Substitutions in an antibody Fv against a DUF2007 domain-containing protein

The target, a DUF2007 domain-containing protein from Gammaproteobacteria: MKPVYHPQNTIEAHLIRGMLAQQGIECVIQGEYLQGGLGELPMAGTLAVLVSENTFDSAREIIASYEQSLLA

The starting Fv, with each chain numbered sequentially: VH: EVQLVESGGGVVQPGRSLRLSCAASGFTFSISFMHWVRQAPGKGLEWVAVIGHNGDQKYYADSVKGRFTISRDNSKSTLYLQMNNLRAEDTAVYYCARAGYPDDEETGYLSSTFDYWGQGTLVTVSS VL: QSVLTQPPSVSAAPGQKVTISCSGSSSNIGLLGVSWYQQLPGTAPKLLIYDNNKRPSGIPDRFSGSKSGTSATLGITGLQTGDEADYYCGTWDVRLNAWVFGGGTKLTVL

Backbone model:
């Protein structure tokens, strides 16, 4: 499992999961429950979206499209 | 059986406040993202706000930012909407909606889909 | 104008087919799954289609969905008078950080 993105909060993390799921890419959201298992105030840089190494490049392509949409 | 029951609607004057509640049952409330969606009489659906499952991550529609506060109490399986400084354009039926994936026994998050809705509660803001 | 664009109305006879379009952008339909909602008169909305083309349990297969690029389409075949309702598309918009709905389409079965 390899980190592909570091979301700023759990809502963004689950949006990324949804984008990946549409393309059949499974992921793990690491650090969602780090602060006592509530996950309500994750710190920037403590959340990570992890994918398998064989899906990493495909996941990065999807996330790059997402990141590009934020800039326009 | 998933149920969402809104309450707290009523008739109020502009500038006043109301607090809406949504009682949830039949699912694990504490792992669900919850939304408020409203519909003015004779108009379409307008999204109002979302809250993350643990209560601190929130986004609002621009039309309500700074006036409305979404909150939740996971120990009571209840979603809230505090509406301050109400305006005539806030007149609507307010729906509570779960973000979920139909027939999924897990968290059910898939692209912020509203798989269950309450019946709605009417808020009327008029002089 | 709404972020997602739907025709205001469509109509067809019982037994016929109708399609309802939903036009968006690269910050919403282009990135995230589209869902469709039926609202019968006087009732709360009900999920018909999620993740572009999937049906919840209990929704008949005469309801279908698809997405191409930044547009989505709801298809209804074998129209029945009970299908008269308002239909909404929706998804998240990542630039607005908000859920967005289409303006709704009123279906009349004549």
């Amino acid at each position: 499992m390899k980190p592909v993105y570091h979301p700023q909060n759990t809502i963004e993390a689950h949006l990324i999961r949804g984008m990946l799921a549409q393309q059949g890419i499974e992921c793990v959201i690491q650090g969602e429950y780090l602060q006592g298992g509530l996950g309500e105030l994750p710190m920037a840089g403590t959340l990570a979206v992890l994918v398998s190494e064989n899906t990493f490049d495909s996941a990065r392509e999807i996330i790059a499209s997402y990141e590009q949409s934020l800039l326009a | 059986e998933v149920q969402l029951v809104e309450s707290g609607g009523g008739v109020v004057q502009p500038g006043r406040s109301l607090r809406l509640s949504c009682a949830a049952s039949g699912f694990t409330f504490s792992i669900s993202f919850m939304h408020w969606v409203r519909q003015a009489p004779g108009k379409g659906l307008e999204w109002v706000a979302v809250i993350g499952h643990n209560g601190d991550q929130k986004y609002y529609a621009d039309s309500v930012k700074g006036r409305f506060t979404i909150s939740r109490d996971n120990s009571k399986s209840t979603l809230y909407l505090q509406m301050n400084n109400l305006r005539a354009e806030d007149t609507a039926v307010y729906y509570c909606a779960r973000a979920g994936y139909p027939d999924d026994e897990e968290t059910g998050y898939l692209s912020s889909t509203f798989d269950y809705w309450g019946q709605g509660t009417l808020v009327t803001v008029s002089s | 104008q709404s972020v997602l664009t739907q025709p205001p109305s469509v109509s067809a006879a019982p037994g016929q087919k109708v399609t309802i379009s939903c036009s968006g952008s690269s910050s919403n339909i282009g990135l995230l799954g589209v869902s469709w909602y039926q609202q019968l008169p006087g009732t709360a909305p009900k999920l018909l289609i999620y993740d572009n083309n999937k049906r919840p349990s209990g929704i008949p297969d005469r309801f279908s969905g698809s997405k191409s690029g930044t547009s989505a389409t709801l298809g209804i075949t074998g129209l029945q008078t009970g299908d008269e309702a308002d239909y909404y598309c929706g998804t998240w918009d990542v630039r607005l950080n908000a859920w967005v709905f289409g303006g709704g389409t009123k279906l009349t079965v004549l």

The site is mostly helical, with loops along one edge. The heavy chain covers target I11 and H14 and reaches the loop residues N9, E32 and Y33. The light chain lies over target L15, M19, Y66 and L70, a hydrophobic surface, and hydrogen-bonds to target Q22 and S69. All structures and effects on binding here are computed, and none has been tested by experiment.

The first round, light-chain R95S in CDR-L3, gives no predicted change. The arginine rests against target A72, whereas the serine hydrogen-bonds to the backbone of target S69, and neighboring light-chain V94 lets go of target L70. The new bond may simply offset the lost packing. The starting Fv remains the working design.

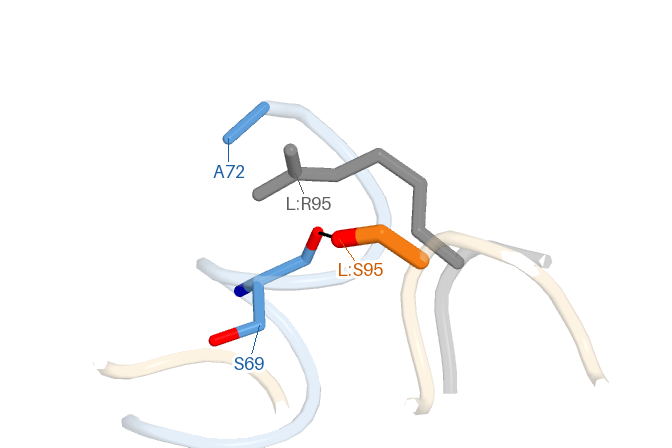
Light-chain R95S beside target S69 and A72, with the old side chain in gray, the new one in orange and target residues in blue. Here and below, any dashes link polar atoms that lie close in one sampled model; a bond that most other predictions lack is treated as absent in the text.

Round 2 introduces light-chain G33S/W92Y and is disfavored by the calculation. In CDR-L1, the glycine's backbone hydrogen bond to target Q22 disappears, and the serine finds no lasting partner. In CDR-L3, the tyrosine keeps the tryptophan's contact with target L15 and adds I11. The whole Fv also shifts, bringing CDR-H3 against target G18 and Q22 while heavy-chain H53 loses target E32 and heavy-chain F33 loses target I11. Neither substitution can be blamed alone, and both are dropped.

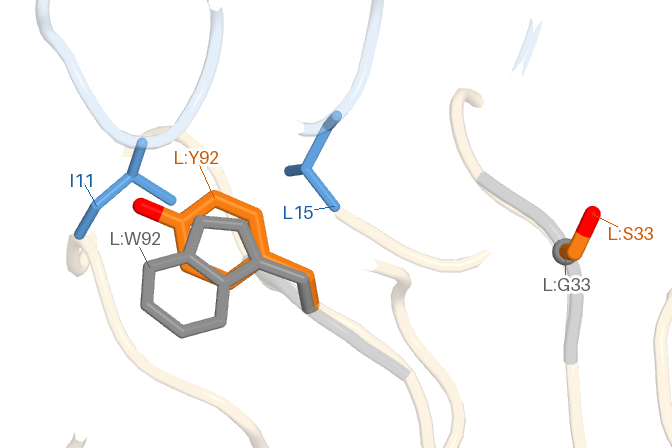
Light-chain G33S/W92Y near target I11 and L15, with the old binder superimposed on the new pose.

Heavy-chain G52I, in round 3, is expected to enhance affinity. This CDR-H2 glycine only grazes target I11, but isoleucine packs against both T10 and I11, probably filling space that the glycine leaves empty. Nearby, heavy-chain Q57 gains hydrogen bonds to the backbone of the same target residues. Heavy-chain F33 gives up target I11, and heavy-chain H53 its hydrogen bond to target E32, apparently at an acceptable cost. G52I enters the working design.

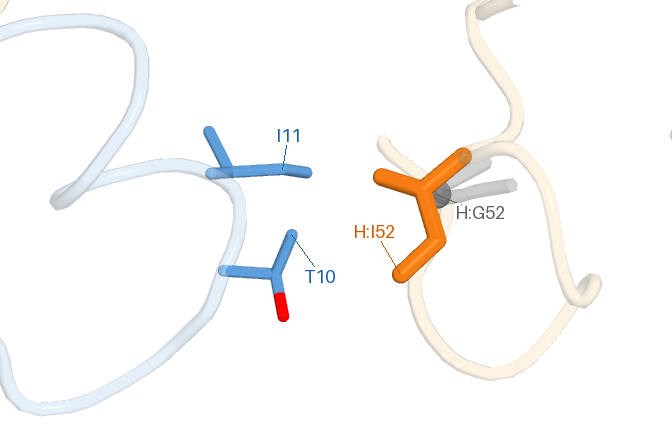
Heavy-chain G52I with target T10 and I11.

Round 4 stays in CDR-H2 with heavy-chain H53Y/Q57E, a predicted gain. The histidine by now only brushes target T10, while the longer tyrosine lies against target T10, E32 and L34 and hydrogen-bonds to E32. The glutamate gives up the glutamine's hydrogen bond to target N9, keeps those to the backbone of T10 and I11, and adds one to the T10 side chain. A carboxylate is a good acceptor for backbone amides and a threonine hydroxyl, so either substitution could plausibly contribute. Both are carried forward.

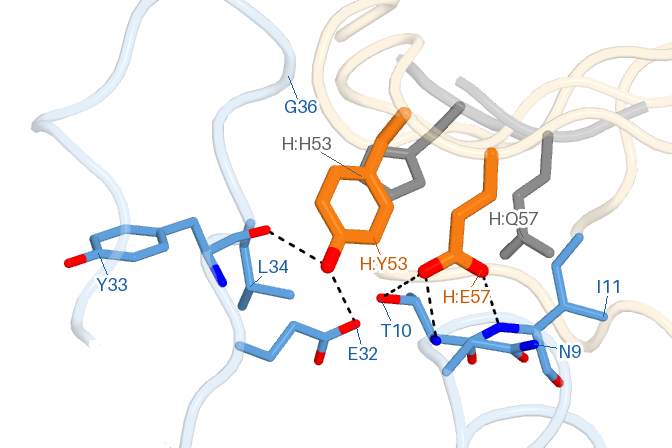
Heavy-chain H53Y/Q57E among target N9, T10, I11, E32, Y33 and L34.

In round 5, heavy-chain S111G with light-chain N97F is superior by the score. The CDR-H3 serine has only glancing contact with target L15 and G18, and the glycine has no steady contact. In CDR-L3, phenylalanine reaches target I11 where asparagine was unengaged. Heavy-chain F33 and light-chain W92 also close on target I11, as heavy-chain E57 releases it. Surrounding this aliphatic side chain with aromatic rings is a likely source of the gain, although the glycine may help by letting its loop adjust. The working design takes both.

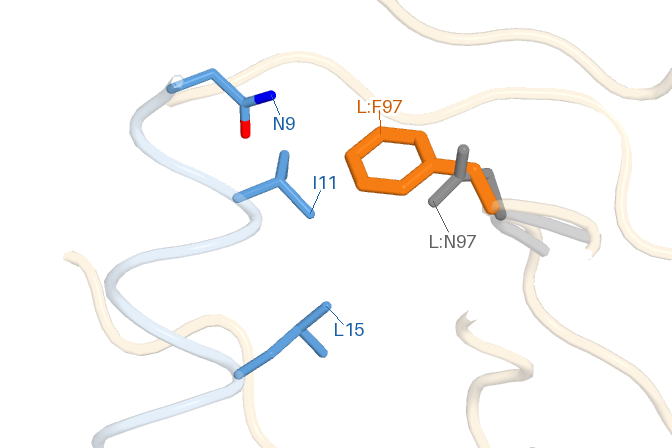
Light-chain N97F with target N9, I11 and L15.

Round 6 pairs heavy-chain E57T with light-chain R95K, and the result is a large predicted loss. The threonine touches target N9 and I11 but makes none of the glutamate's hydrogen bonds to T10. The lysine reproduces what the arginine now does, contacting target S69 and A72 and bonding to the A72 backbone, so suspicion falls on the heavy-chain change. New contacts elsewhere, including a hydrogen bond from heavy-chain Y59 to target N9, do not compensate, and the pair is discarded.

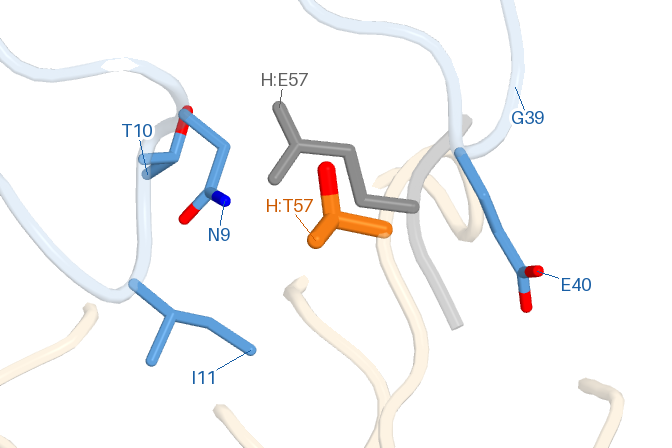
Heavy-chain E57T with target N9, T10, I11, G39 and E40.

Heavy-chain E57R/L110Q follows in round 7 and is strongly disfavored by the calculation. Arginine, whose side chain donates hydrogen bonds where glutamate's accepts them, loses the hold on target T10 and merely skims N9. In CDR-H3, the leucine's packing against target I11 gives way to faint glutamine contacts with I11 and H14. Heavy-chain Y53 picks up a bond to the backbone of target E32, but removing a polar anchor and a hydrophobic contact together presumably costs much more. Neither change is kept.

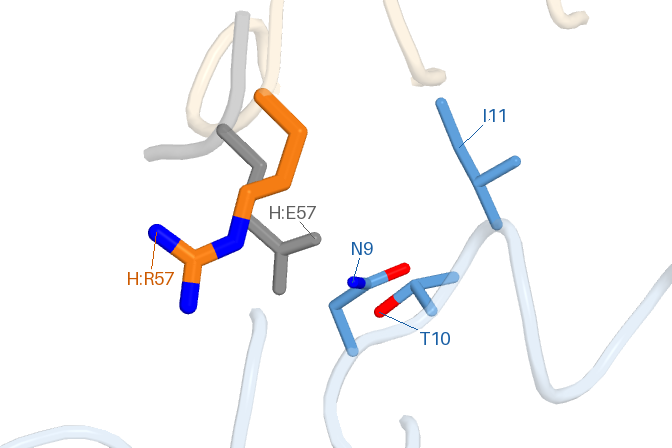
Heavy-chain E57R with target N9, T10 and I11.

Round 8, heavy-chain I31L with light-chain F97I, is expected to reduce affinity. The CDR-H1 position has no stable contact with either side chain. In the light chain, isoleucine fails to keep the phenylalanine's contact with target I11, although heavy-chain E57 regains its bond to that residue's backbone. This suggests that hydrophobicity is insufficient without the reach of the ring. The working design is unchanged.

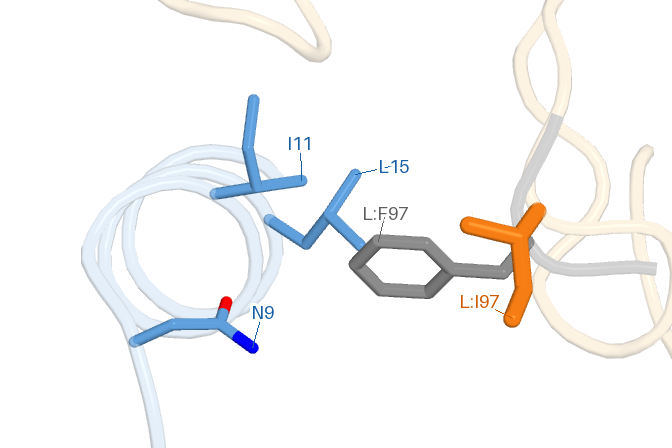
Light-chain F97I with target N9, I11 and L15.

For heavy-chain Y109I with light-chain G33V, in round 9, the calculation is indifferent. The CDR-H3 tyrosine lies against target R17, while isoleucine only brushes H14. Meanwhile the CDR-L1 valine packs against target Q22, which the glycine now hardly reaches. The effects may cancel, or both may be small, and the pair is not adopted.

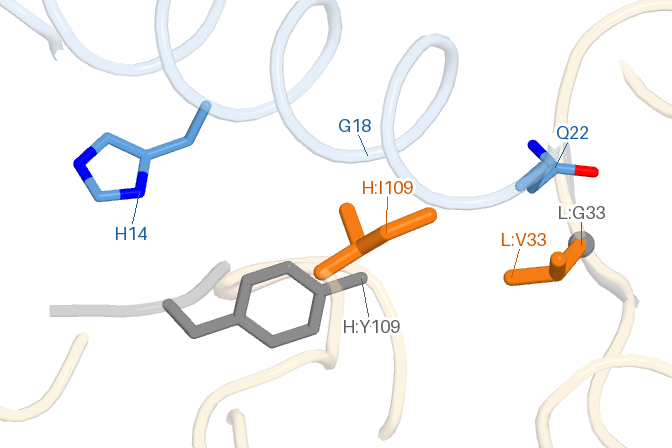
Heavy-chain Y109I and light-chain G33V near target H14, G18 and Q22, with the old binder superimposed on the new pose.

Round 10 combines heavy-chain T107I with light-chain L32Y and is inferior by the score. The CDR-H3 position is marginal to the interface before and after. The CDR-L1 tyrosine contacts target L15 and M19 just as leucine does, but light-chain S26 loses its backbone hydrogen bond to target S69, and light-chain V94 comes off target Y66. Perhaps the bulkier ring disturbs how the light chain sits on these helices. Both substitutions are set aside.

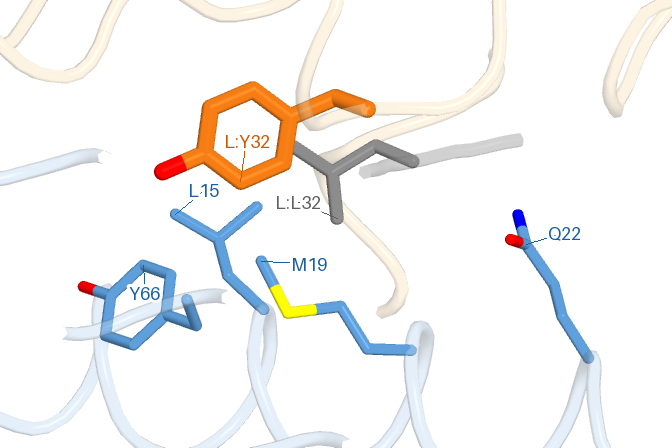
Light-chain L32Y with target L15, M19, Q22 and Y66.

Heavy-chain I52Q, alone in round 11, gives a predicted loss. Glutamine hydrogen-bonds to target T10 but gives up the isoleucine's packing against T10 and I11, and heavy-chain Y53 also loses touch with target T10. Since isoleucine outperforms both glycine and glutamine, the position seems to call for nonpolar bulk, and the isoleucine stays.

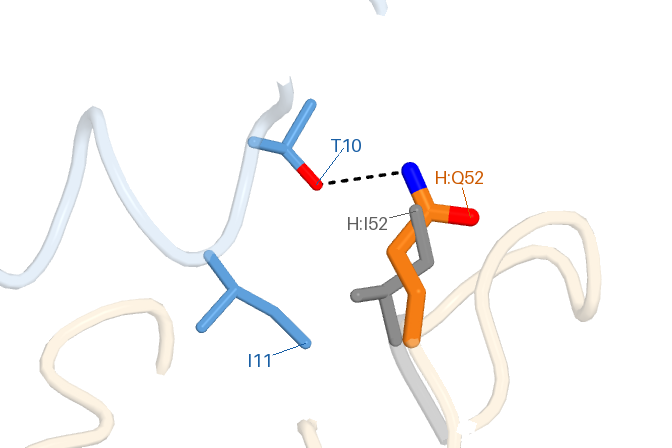
Heavy-chain I52Q with target T10 and I11.

In round 12, heavy-chain E106L/G108K scores about level with the working design. These CDR-H3 changes remove the glutamate's salt bridge to target R17 and the glycine's backbone hydrogen bond to target H14, and neither new residue settles on the target. Heavy-chain N54 gains a bond to the backbone of target Y33, which may compensate. Salt bridges can also be worth little once the cost of shedding water is paid. The pair is not retained.

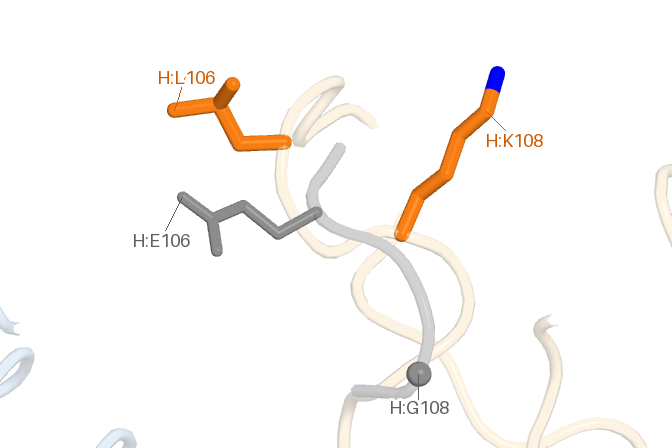
Heavy-chain E106L/G108K, with the old binder superimposed on the new pose and no target residue near enough to draw.

Round 13 makes light-chain F97S, which the calculation disfavors. Serine does not hold the contact with target I11, and the effect spreads: light-chain W92 also leaves target I11, light-chain L32 leaves target L15, and light-chain S26 loses its bond to target S69. Heavy-chain E57 returns to target I11 without making up the difference. As a lone substitution, this is direct support for the phenylalanine, which remains in place and may also steady its neighbors.

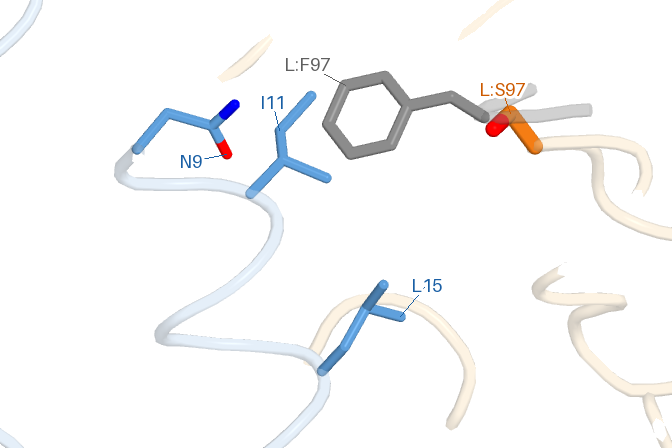
Light-chain F97S with target N9, I11 and L15.

Heavy-chain I31N with light-chain W92Y, in round 14, is expected to reduce affinity. The CDR-H1 position again makes no steady contact. The tryptophan spans target I11 and L15, whereas tyrosine keeps only L15. Light-chain L32 also slips off target L15, though heavy-chain L110 gains target H14. The broader indole probably covers this patch better, which agrees with round 2, although neither round isolates W92Y. The working design stands.

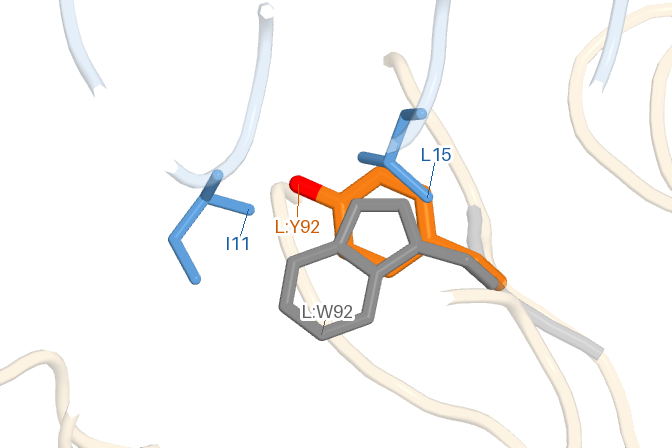
Light-chain W92Y with target I11 and L15.

Round 15, heavy-chain G108Q with light-chain S26G, brings no appreciable predicted change. The CDR-H3 glutamine keeps the glycine's hydrogen bond to target H14, understandably, since it is made through the backbone. The CDR-L1 glycine loses the serine's backbone bond to target S69 and stays only loosely in touch, suggesting that this bond contributes little. Neither substitution is taken up.

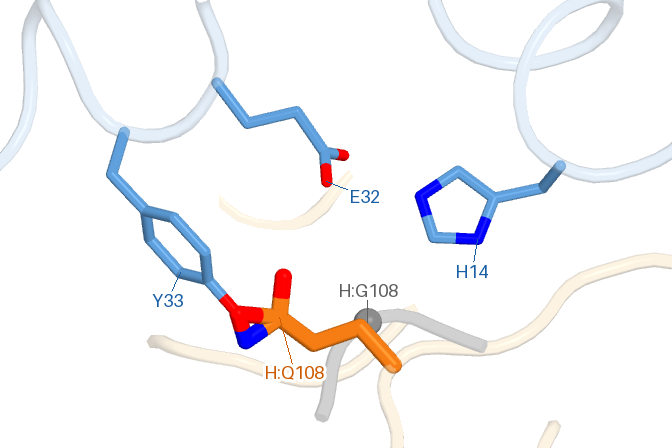
Heavy-chain G108Q with target H14, E32 and Y33.

The best design overall is the one reached in round 5, carrying heavy-chain G52I/H53Y/Q57E/S111G and light-chain N97F. It shows a large predicted gain over the start, and its interface is modeled with confidence.

Its sequence: VH: EVQLVESGGGVVQPGRSLRLSCAASGFTFSISFMHWVRQAPGKGLEWVAVIIYNGDEKYYADSVKGRFTISRDNSKSTLYLQMNNLRAEDTAVYYCARAGYPDDEETGYLGSTFDYWGQGTLVTVSS VL: QSVLTQPPSVSAAPGQKVTISCSGSSSNIGLLGVSWYQQLPGTAPKLLIYDNNKRPSGIPDRFSGSKSGTSATLGITGLQTGDEADYYCGTWDVRLFAWVFGGGTKLTVL

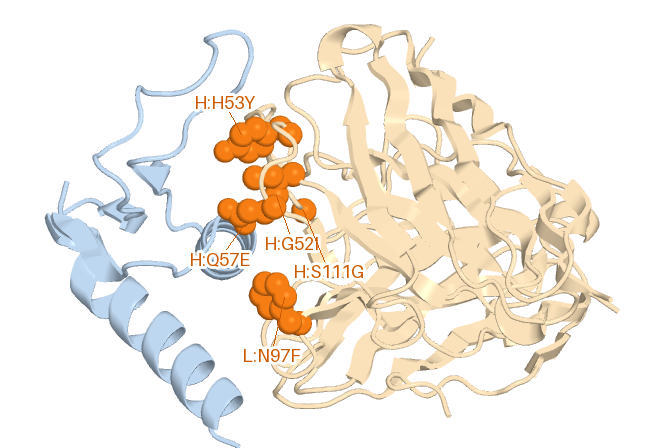
The final complex, with the target in pale blue, the binder in pale orange and the side chains that differ from the start as orange spheres.

The predictions favor a binder that encloses target I11 in hydrophobic side chains and satisfies the polar groups of target T10. In the heavy chain, that means nonpolar bulk such as isoleucine at 52, a tyrosine at 53 reaching the target loop from E32 to L34, and a glutamate at 57 accepting hydrogen bonds from target T10, though the last two are never varied alone. In the light chain, it means phenylalanine at 97 against target I11 and, less certainly, tryptophan at 92 across target I11 and L15 and leucine at 32 over target L15 and M19. Heavy-chain F33, Y59 and L110 complete the enclosure.

The calculation argues against glycine or glutamine at heavy-chain 52, smaller nonaromatic residues at light-chain 97 and probably tyrosine at light-chain 32 or 92, while the largest predicted losses accompany threonine or arginine at heavy-chain 57. Peripheral polar contacts to target H14, R17 and S69 appear more negotiable, and are unlikely to be worth pursuing at the expense of the packing and hydrogen bonds around target T10 and I11.